A phenylalanine set among methionines, leucines and glutamates is the landmark of this site. It belongs to the target, a cyclic nucleotide-binding domain-containing protein from Bacteroidota, paired here with a 69-residue minibinder. Nothing was measured experimentally: every structure and binding effect is a computed prediction.

Target sequence: MTNNSLGHVYNDGEVILKQGSVGDCFYVIQKGMVEIVDETGDKETVVAKLGETDFFGEMGIFEKDVRSCTVRAKGEATILTMDKRSLYKSIQKDPSLAFRLLEKMSNRLRETTKQMGAK

Starting binder: NKKILKAIIDFFRFKFMKEKKLYMLKIKGEPTPEAVKKVADEIEQGERDFEKLMKRLFKEAAEEAAAAQ

Backbone model:
Amino acid sequence: MTNNSLGHVYNDGEVILKQGSVGDCFYVIQKGMVEIVDETGDKETVVAKLGETDFFGEMGIFEKDVRSCTVRAKGEATILTMDKRSLYKSIQKDPSLAFRLLEKMSNRLRETTKQMGAK
Amino acid sequence: NKKILKAIIDFFRFKFMKEKKLYMLKIKGEPTPEAVKKVADEIEQGERDFEKLMKRLFKEAAEEAAAAQ
């Protein structure tokens, strides 16, 4: 194998994570895009879009987590589900994966603070 | 190295907690420039602390490998 795990294919609009649910896995986008949607109250607000190599739901690696947002496919998306053991094994096999994920998180945090008005 | 792996995973947790804090400011509070800057400063400090930790852990791993000869 070319070291790829087969991801699950989601159709346009299909919900991958539902706001308010509890989960203990995280997800990596192998192909396509997803939307992060806040459905608090009676309104639906798209708060972010994520694409190839991005990830979401990562708090589940450390503990079960109540999902703060809904995540759904935008167009066709292929999503790999990973648990804590699988992530640890992947990082041990290829440490550059860990640094790439950390860089992605850092960029996401920087964008969020910029959008909220921090310099 | 087990210490290095743990440090990396702990730093993932740190970044996630800061992301969640920013989200909570957005939806529940007033995301004032001061509040957002405080979180941004915490993130920058955490990145500096992580760099120092990684330098120390890599140095210790190298010293351990040399001692095993």
């Amino acid at each position: 194998m070319t070291n790829n795990s087969l991801g699950h294919v989601y159709n346009d609009g299909e919900v991958i994570l539902k706001q308010g649910s509890v989960g203990d896995c995280f997800y990596v986008i192998q192909k396509g895009m997803v939307e992060i949607v806040d459905e608090t109250g009676d309104k639906e607000t798209v708060v972010a879009k994520l694409g190839e190599t991005d990830f979401f739901g990562e708090m589940g690696i450390f503990e079960k987590d109540v999902r703060s947002c809904t995540v759904r496919a935008k167009g066709e998306a292929t999503i790999l589900t990973m648990d804590k053991r699988s992530l640890y094994k992947s990082i041990q096999k290829d440490p550059s994966l860990a640094f790439r994920l950390l860089e992605k998180m850092s960029n996401r945090l920087r964008e969020t603070t910029k959008q909220m008005g921090a310099k | 190295n087990k210490k290095i792996l743990k440090a990396i995973i702990d730093f993932f947790r740190f970044k996630f907690m800061k992301e969640k804090k920013l989200y909570m400011l957005k939806i529940k509070g007033e995301p004032t420039p001061e509040a957002v800057k405080k979180v941004a400063d915490e993130i920058e400090q955490g990145e500096r602390d992580f760099e120092k930790l990684m330098k120390r852990l890599f140095k210790e791993a190298a010293e351990e490998a040399a001692a095993a000869q």

Each round edits the parent, meaning the best binder so far. The starting binder has no reliably modelled position on the target.

Does the Glu19Leu variant bind the target better or worse than the starting binder?

Prediction: Better; modelled binding improves, and the edit is kept. The binder now settles into a defined position, with Leu19 on its first helix lying against the target's Met105, Arg108 and Leu109. This largely greasy patch probably accepts leucine more readily than a charged glutamate, which is costly to remove from water.

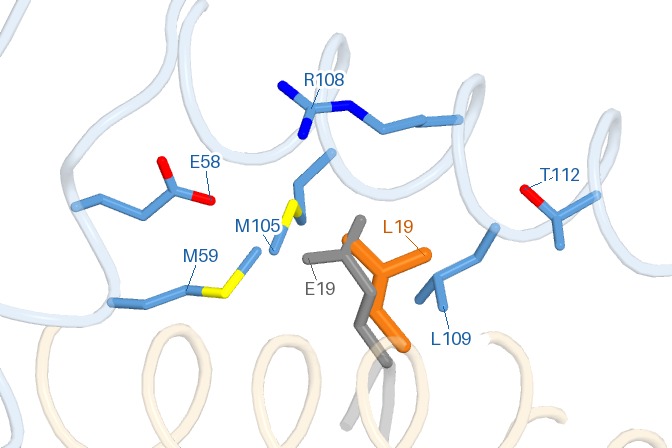
Glu19Leu, with the old side chain in gray, the new one in orange, and target residues including Met105, Arg108 and Leu109 in blue. These views use one predicted model apiece and draw its polar contacts as dashes; some don't hold up in repeat predictions, and the text doesn't count them.

Could you tell me whether Phe16Ser tends to improve or spoil binding?

Prediction: It tends to improve computed binding, so Ser16 stays. On the first helix, Phe16 touched the target's Met59 and Met105, whereas serine touches only Met59. The binder's Ile9 also gains contact with target Tyr88, suggesting that the bulky ring kept the helix from seating well.

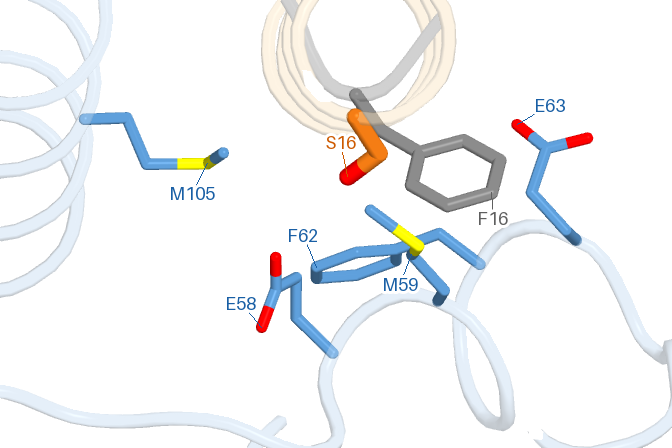
Phe16Ser beside target Met59, Phe62, Glu63 and Met105.

Do Ile9Val, Lys18Glu, Leu25Glu and Ile27Tyr together make the association less stable?

Prediction: Yes, far less stable in the model, and the parent stands. In its first helix, Ile9 meets target Phe62 and Tyr88, and Ile27 meets target Asp38 and Val47, while Lys18 and Leu25 only graze the surface. The variant cannot be placed reliably. Reshaping the isoleucine contacts may be responsible, but no edit is isolated.

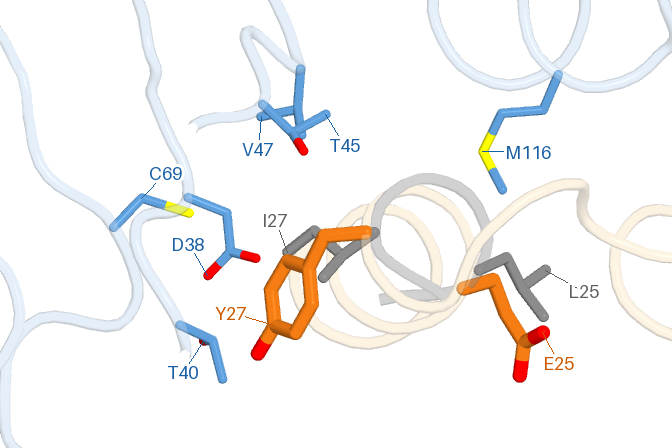
Ile27Tyr and Leu25Glu, with target Asp38, Val47 and Met116.

What is your verdict on Lys20Arg with Lys37Gln: a help, a hindrance, or neither?

Prediction: A help to modelled binding, and both edits carry forward. Like the lysine before it, Arg20 touches target Met59 and forms a salt bridge with Asp65. On the second helix, Gln37 makes a hydrogen bond to the backbone of target Lys119, where Lys37 had no lasting partner. Binder Ala40 also reaches target Thr113, though binder Arg13 loses its salt bridge to target Glu63. This round alone cannot divide the credit.

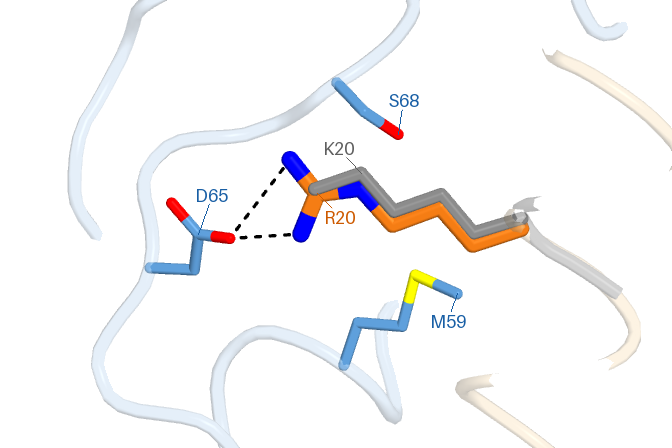
Lys20Arg near target Met59, Asp65 and Ser68.

Is the combination of Phe12Tyr, Arg13Glu, Leu25Ala and Glu44Leu harmful or helpful to the complex?

Prediction: Very harmful to the computed complex, so it is dropped. The parent's Phe12 nestles among target Phe62, Leu101, Leu102 and Met105, and its Arg13 hydrogen-bonds to the backbone of that Phe62. Binder positions 25 and 44 contribute little contact. A hydroxyl in the greasy pocket, or the reversed charge next door, could explain why no dependable arrangement emerges.

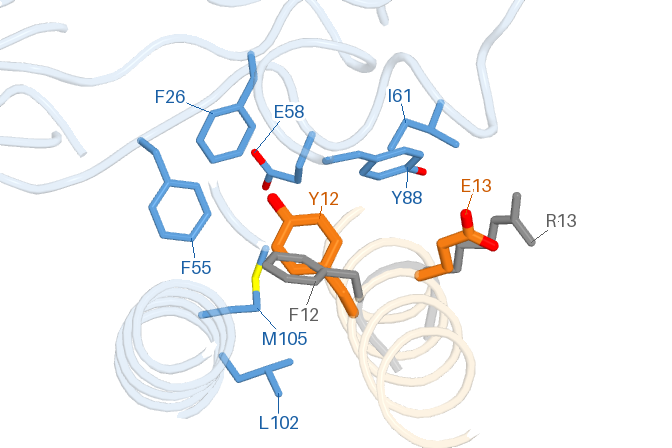
Phe12Tyr and Arg13Glu, with target Phe55, Glu58, Leu102 and Met105.

Does the Lys26Trp variant bind better or worse than the parent?

Prediction: Worse; expected binding drops sharply, and lysine stays. Near the end of the first helix, Lys26 lies against target Val47 and hydrogen-bonds to its backbone. With tryptophan, the binder has no clear placement. A rigid, bulky ring probably cannot follow the slender lysine to the edge of this strand.

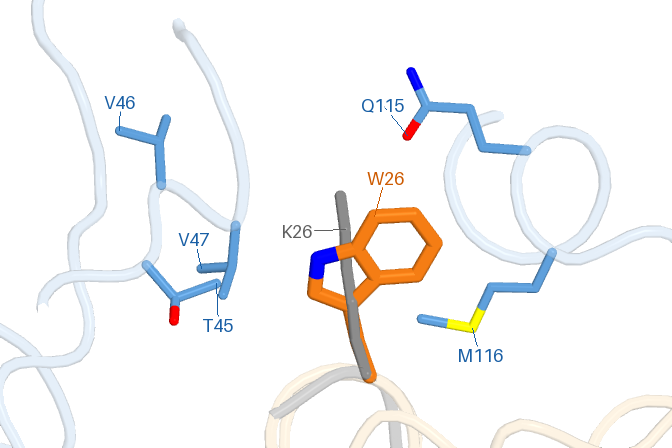
Lys26Trp beside target Thr45, Val46 and Val47.

Would Phe12Asp, Arg13Ile, Leu19Glu and Phe50Ile together tend to improve or spoil binding?

Prediction: They tend to spoil modelled binding badly, and none is kept. In the parent, Phe12 fills the pocket by target Phe62, Arg13 bonds to that residue's backbone, Leu19 meets target Arg108 and Leu109, and the second helix's Phe50 covers target Leu102. The variant finds no convincing fit. Acids at the hydrophobic positions 12 and 19 are plausible causes, consistent with the first round.

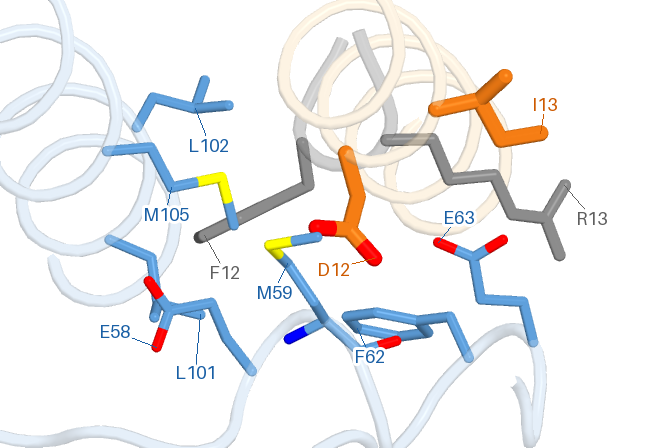
Phe12Asp and Arg13Ile, with target Phe62, Glu63, Leu101 and Leu102.

Does Arg20Lys make the association less stable?

Prediction: No, computed stability is about the same, and the parent keeps Arg20. Lysine gives up the contact with target Met59 but preserves the salt bridge to Asp65, so either positive side chain seems adequate. That points to Lys37Gln as the likelier source of the fourth round's gain.

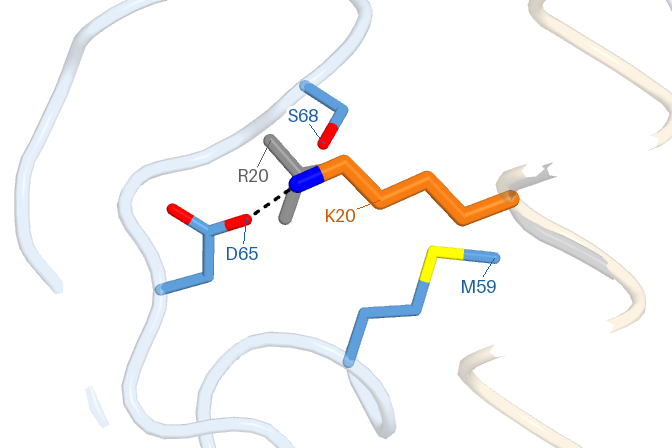
Arg20Lys near target Met59, Asp65 and Ser68.

Are Ile8Gly, Lys26Gln, Ile27Phe and Val36Arg together a help, a hindrance, or neither?

Prediction: A major hindrance to modelled binding, leaving the parent unchanged. Its Ile8 rests on target Ala98 and Phe99, its Lys26 and Ile27 on target Val47, and its Val36 on target Thr113, Met116 and Ala118. The variant has no trustworthy placement. Glycine removes packing and can loosen a helix, and arginine may crowd the valine's niche, but any of these edits could contribute.

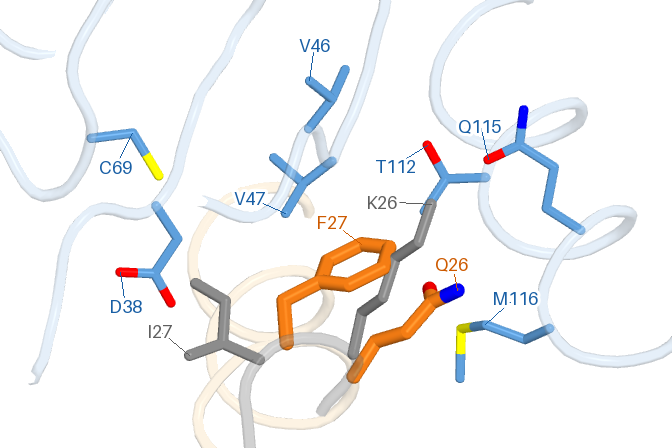
Lys26Gln and Ile27Phe, with target Asp38, Val46 and Val47.

Is Lys15Leu harmful or helpful to the complex?

Prediction: Helpful in the model, and Leu15 joins the parent. Midway along the first helix, Lys15 touched target Leu102, Met105 and Leu109 and hydrogen-bonded to Ser106. Leucine retains only the Met105 and Leu109 contacts, so contacts alone do not explain the gain. An uncharged side chain may simply be easier to bury here.

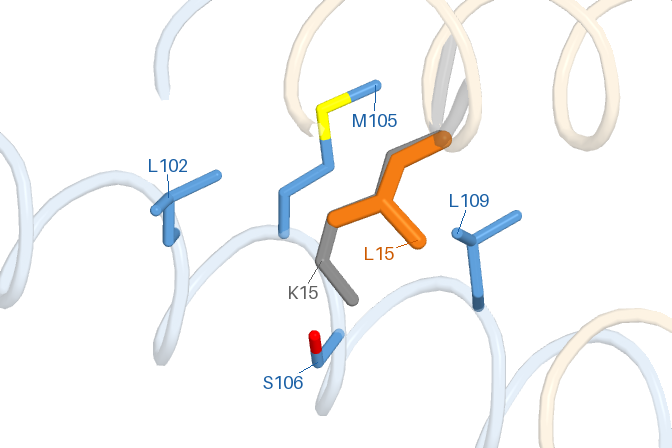
Lys15Leu among target Leu102, Met105, Ser106 and Leu109.

Does a variant with Tyr23Leu and Ile27Tyr bind better or worse than the parent?

Prediction: Worse; computed binding falls steeply, and both edits are discarded. The binder's Tyr23 spans target Ile36, Val47, Ala48 and Met59, whereas leucine holds no lasting contact. Tyr27 loses target Val47 and only brushes Asp38. Hydrogen bonds from binder Ser16 and Met17 to target Glu63 also disappear, suggesting that the disturbance spreads along the first helix.

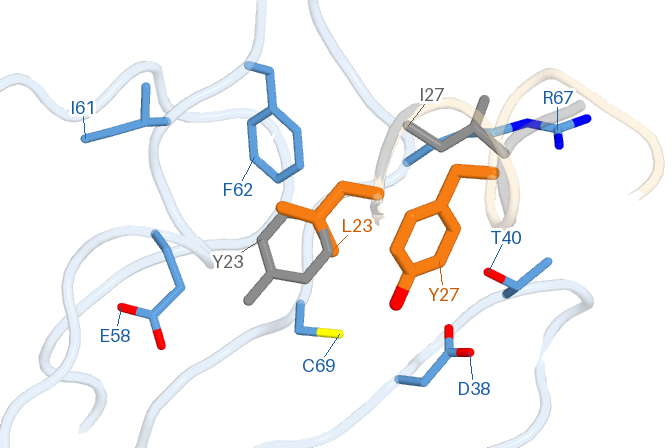
Tyr23Leu and Ile27Tyr, with the old binder overlaid on the new pose, near target Asp38, Phe62 and Cys69.

Could you say whether Leu22Phe with Tyr23Trp tends to improve or spoil binding?

Prediction: The pair tends to spoil expected binding severely and is not kept. Phe22 adds target Leu109 to leucine's contacts with Thr112, Thr113 and Met116, while Trp23 loses target Ala48. Binder Ile8 and Phe12 gain packing, but Ser16, Met17 and Arg20 lose their polar links to target Glu63. The larger rings may shift the helix away from that glutamate.

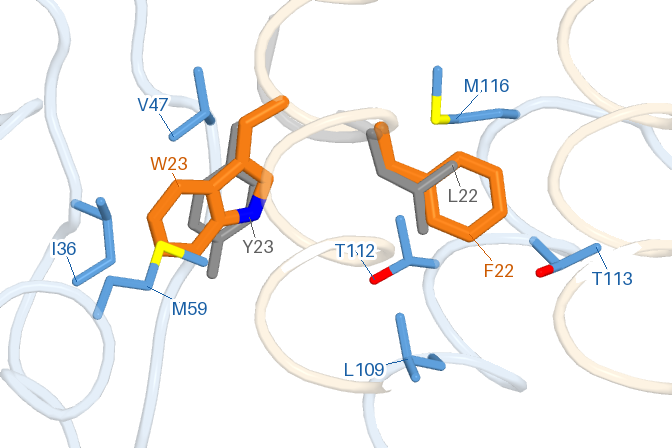
Leu22Phe and Tyr23Trp, with target Ile36, Val47, Met59 and Met116.

Does Ile9Leu make the association less stable?

Prediction: No, modelled stability is about the same, so Ile9 remains. Leucine keeps target Tyr88 but lets go of Phe62. Around target Glu63, binder Arg13 gains a salt bridge as Ser16 and Met17 lose hydrogen bonds. These exchanges may roughly cancel.

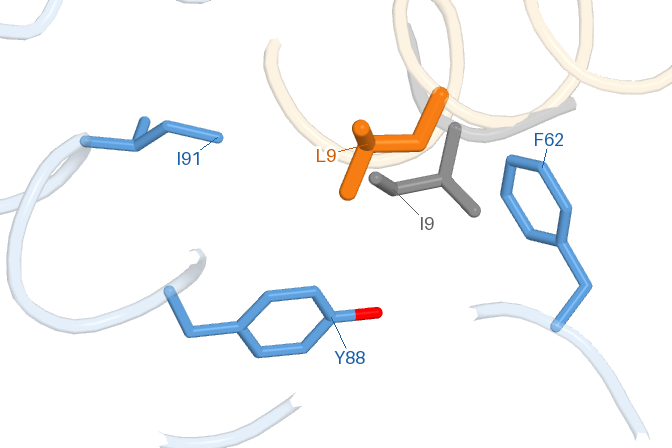
Ile9Leu beside target Phe62, Tyr88 and Ile91.

What is your verdict on Leu15Gln, Met17Ile, Leu19Pro and Ile27Trp: a help, a hindrance, or neither?

Prediction: A serious hindrance to computed binding, and the parent stands. Its Leu15 and Leu19 cover target Met105 and Leu109, its Met17 meets target Glu63, and its Ile27 meets target Asp38 and Val47. The variant cannot be positioned with confidence. Proline in mid-helix is a natural suspect because it interrupts backbone hydrogen bonding, though its effect is not isolated.

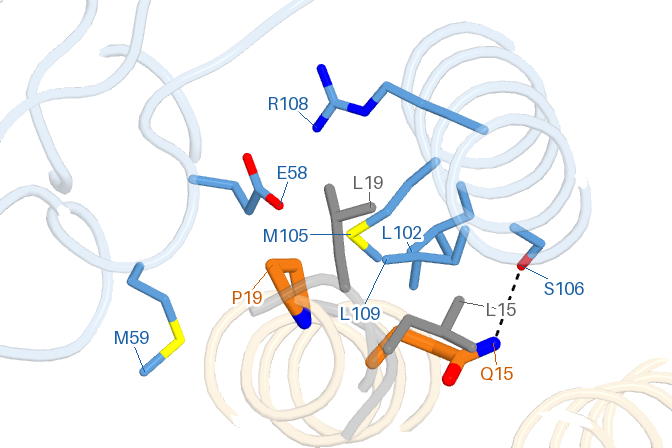
Leu19Pro and Leu15Gln, with target Met59, Met105 and Leu109.

Is Phe12Leu harmful or helpful to the complex?

Prediction: Neither; it is roughly neutral in the model, and Phe12 stays. Leucine reaches the same target residues, Phe62, Leu101 and Leu102. Nearby, binder Ile8 gains target Leu102 while binder Ile9 loses target Tyr88. The pocket seems to need hydrophobic bulk without requiring an aromatic ring.

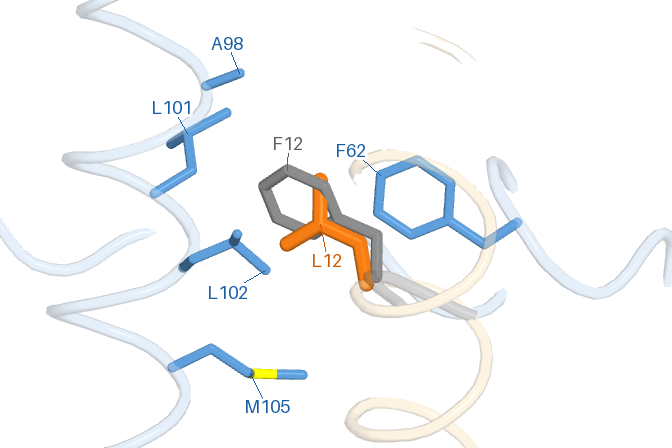
Phe12Leu among target Phe62, Leu101 and Leu102.

Does a variant with Ile8Ala, Ile9Leu, Phe12Ile and Leu15Lys bind better or worse than the parent?

Prediction: Better; modelled binding improves, and all four edits are kept. Ile12 holds the old pocket contacts and adds target Ala98 and Met105. Ala8 keeps target Phe99 but leaves Ala98, Leu9 trades target Phe62 for Ile91, and Lys15 restores the hydrogen bond to target Ser106. Since Ile9Leu alone was neutral and leucine earlier beat lysine at position 15, the gain may come from positions 8 and 12, or from the group repacking together.

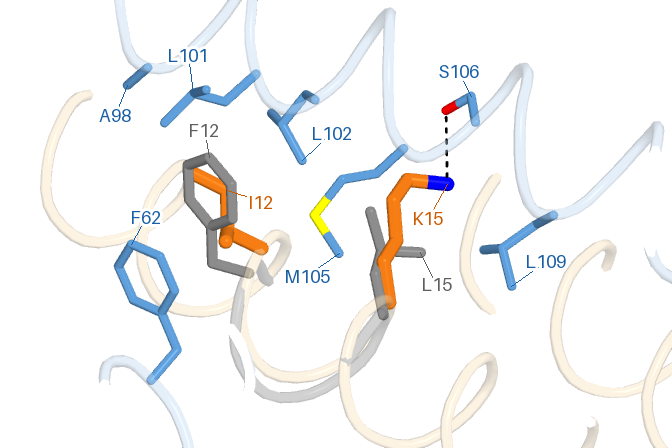
Phe12Ile and Leu15Lys, with target Phe62, Ala98, Met105 and Ser106.

This variant is the best of the series and is predicted to bind far better than the start. It carries Ile8Ala, Ile9Leu, Phe12Ile, Phe16Ser, Glu19Leu, Lys20Arg and Lys37Gln, and its interface is modelled with confidence.

Final binder: NKKILKAALDFIRFKSMKLRKLYMLKIKGEPTPEAVQKVADEIEQGERDFEKLMKRLFKEAAEEAAAAQ

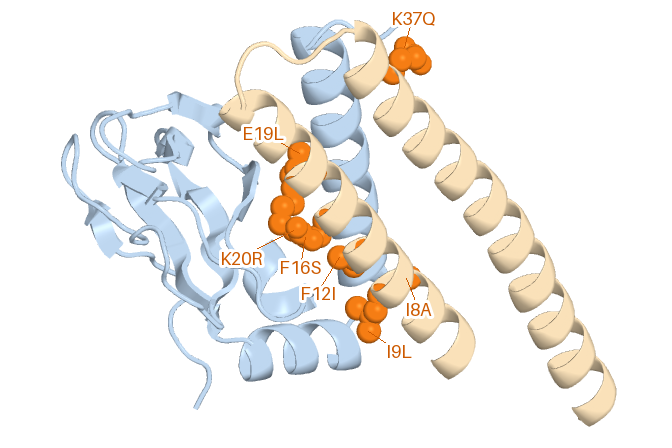
The whole final complex, with the target in pale blue, the binder in pale orange, and side chains that differ from the start as orange spheres.

What does this target want from a binder?

The predictions favor a hydrophobic stripe along the binder's first helix: isoleucine or leucine at 9, isoleucine, leucine or phenylalanine at 12 beside target Phe62, and leucine at 19 against target Leu109. Position 15 accepts leucine or lysine, with a preference that may depend on its neighbours. Near target Glu63 and Asp65, they favor a small serine at 16 and accept either arginine or lysine at 20.

They also favor keeping binder Leu22 against target Met116, and binder Tyr23, Lys26 and Ile27 against the strands around target Val47, although of these only Lys26 was tested alone. The second helix lends support through Val36, Phe50 and the backbone hydrogen bond made by Gln37.

The predictions disfavor phenylalanine at 16, glutamate at 19 and tryptophan at 26. With less certainty, because the edits came in groups, they also argue against polar groups at 12, proline within the first helix, and larger rings at 22, 23 or 27.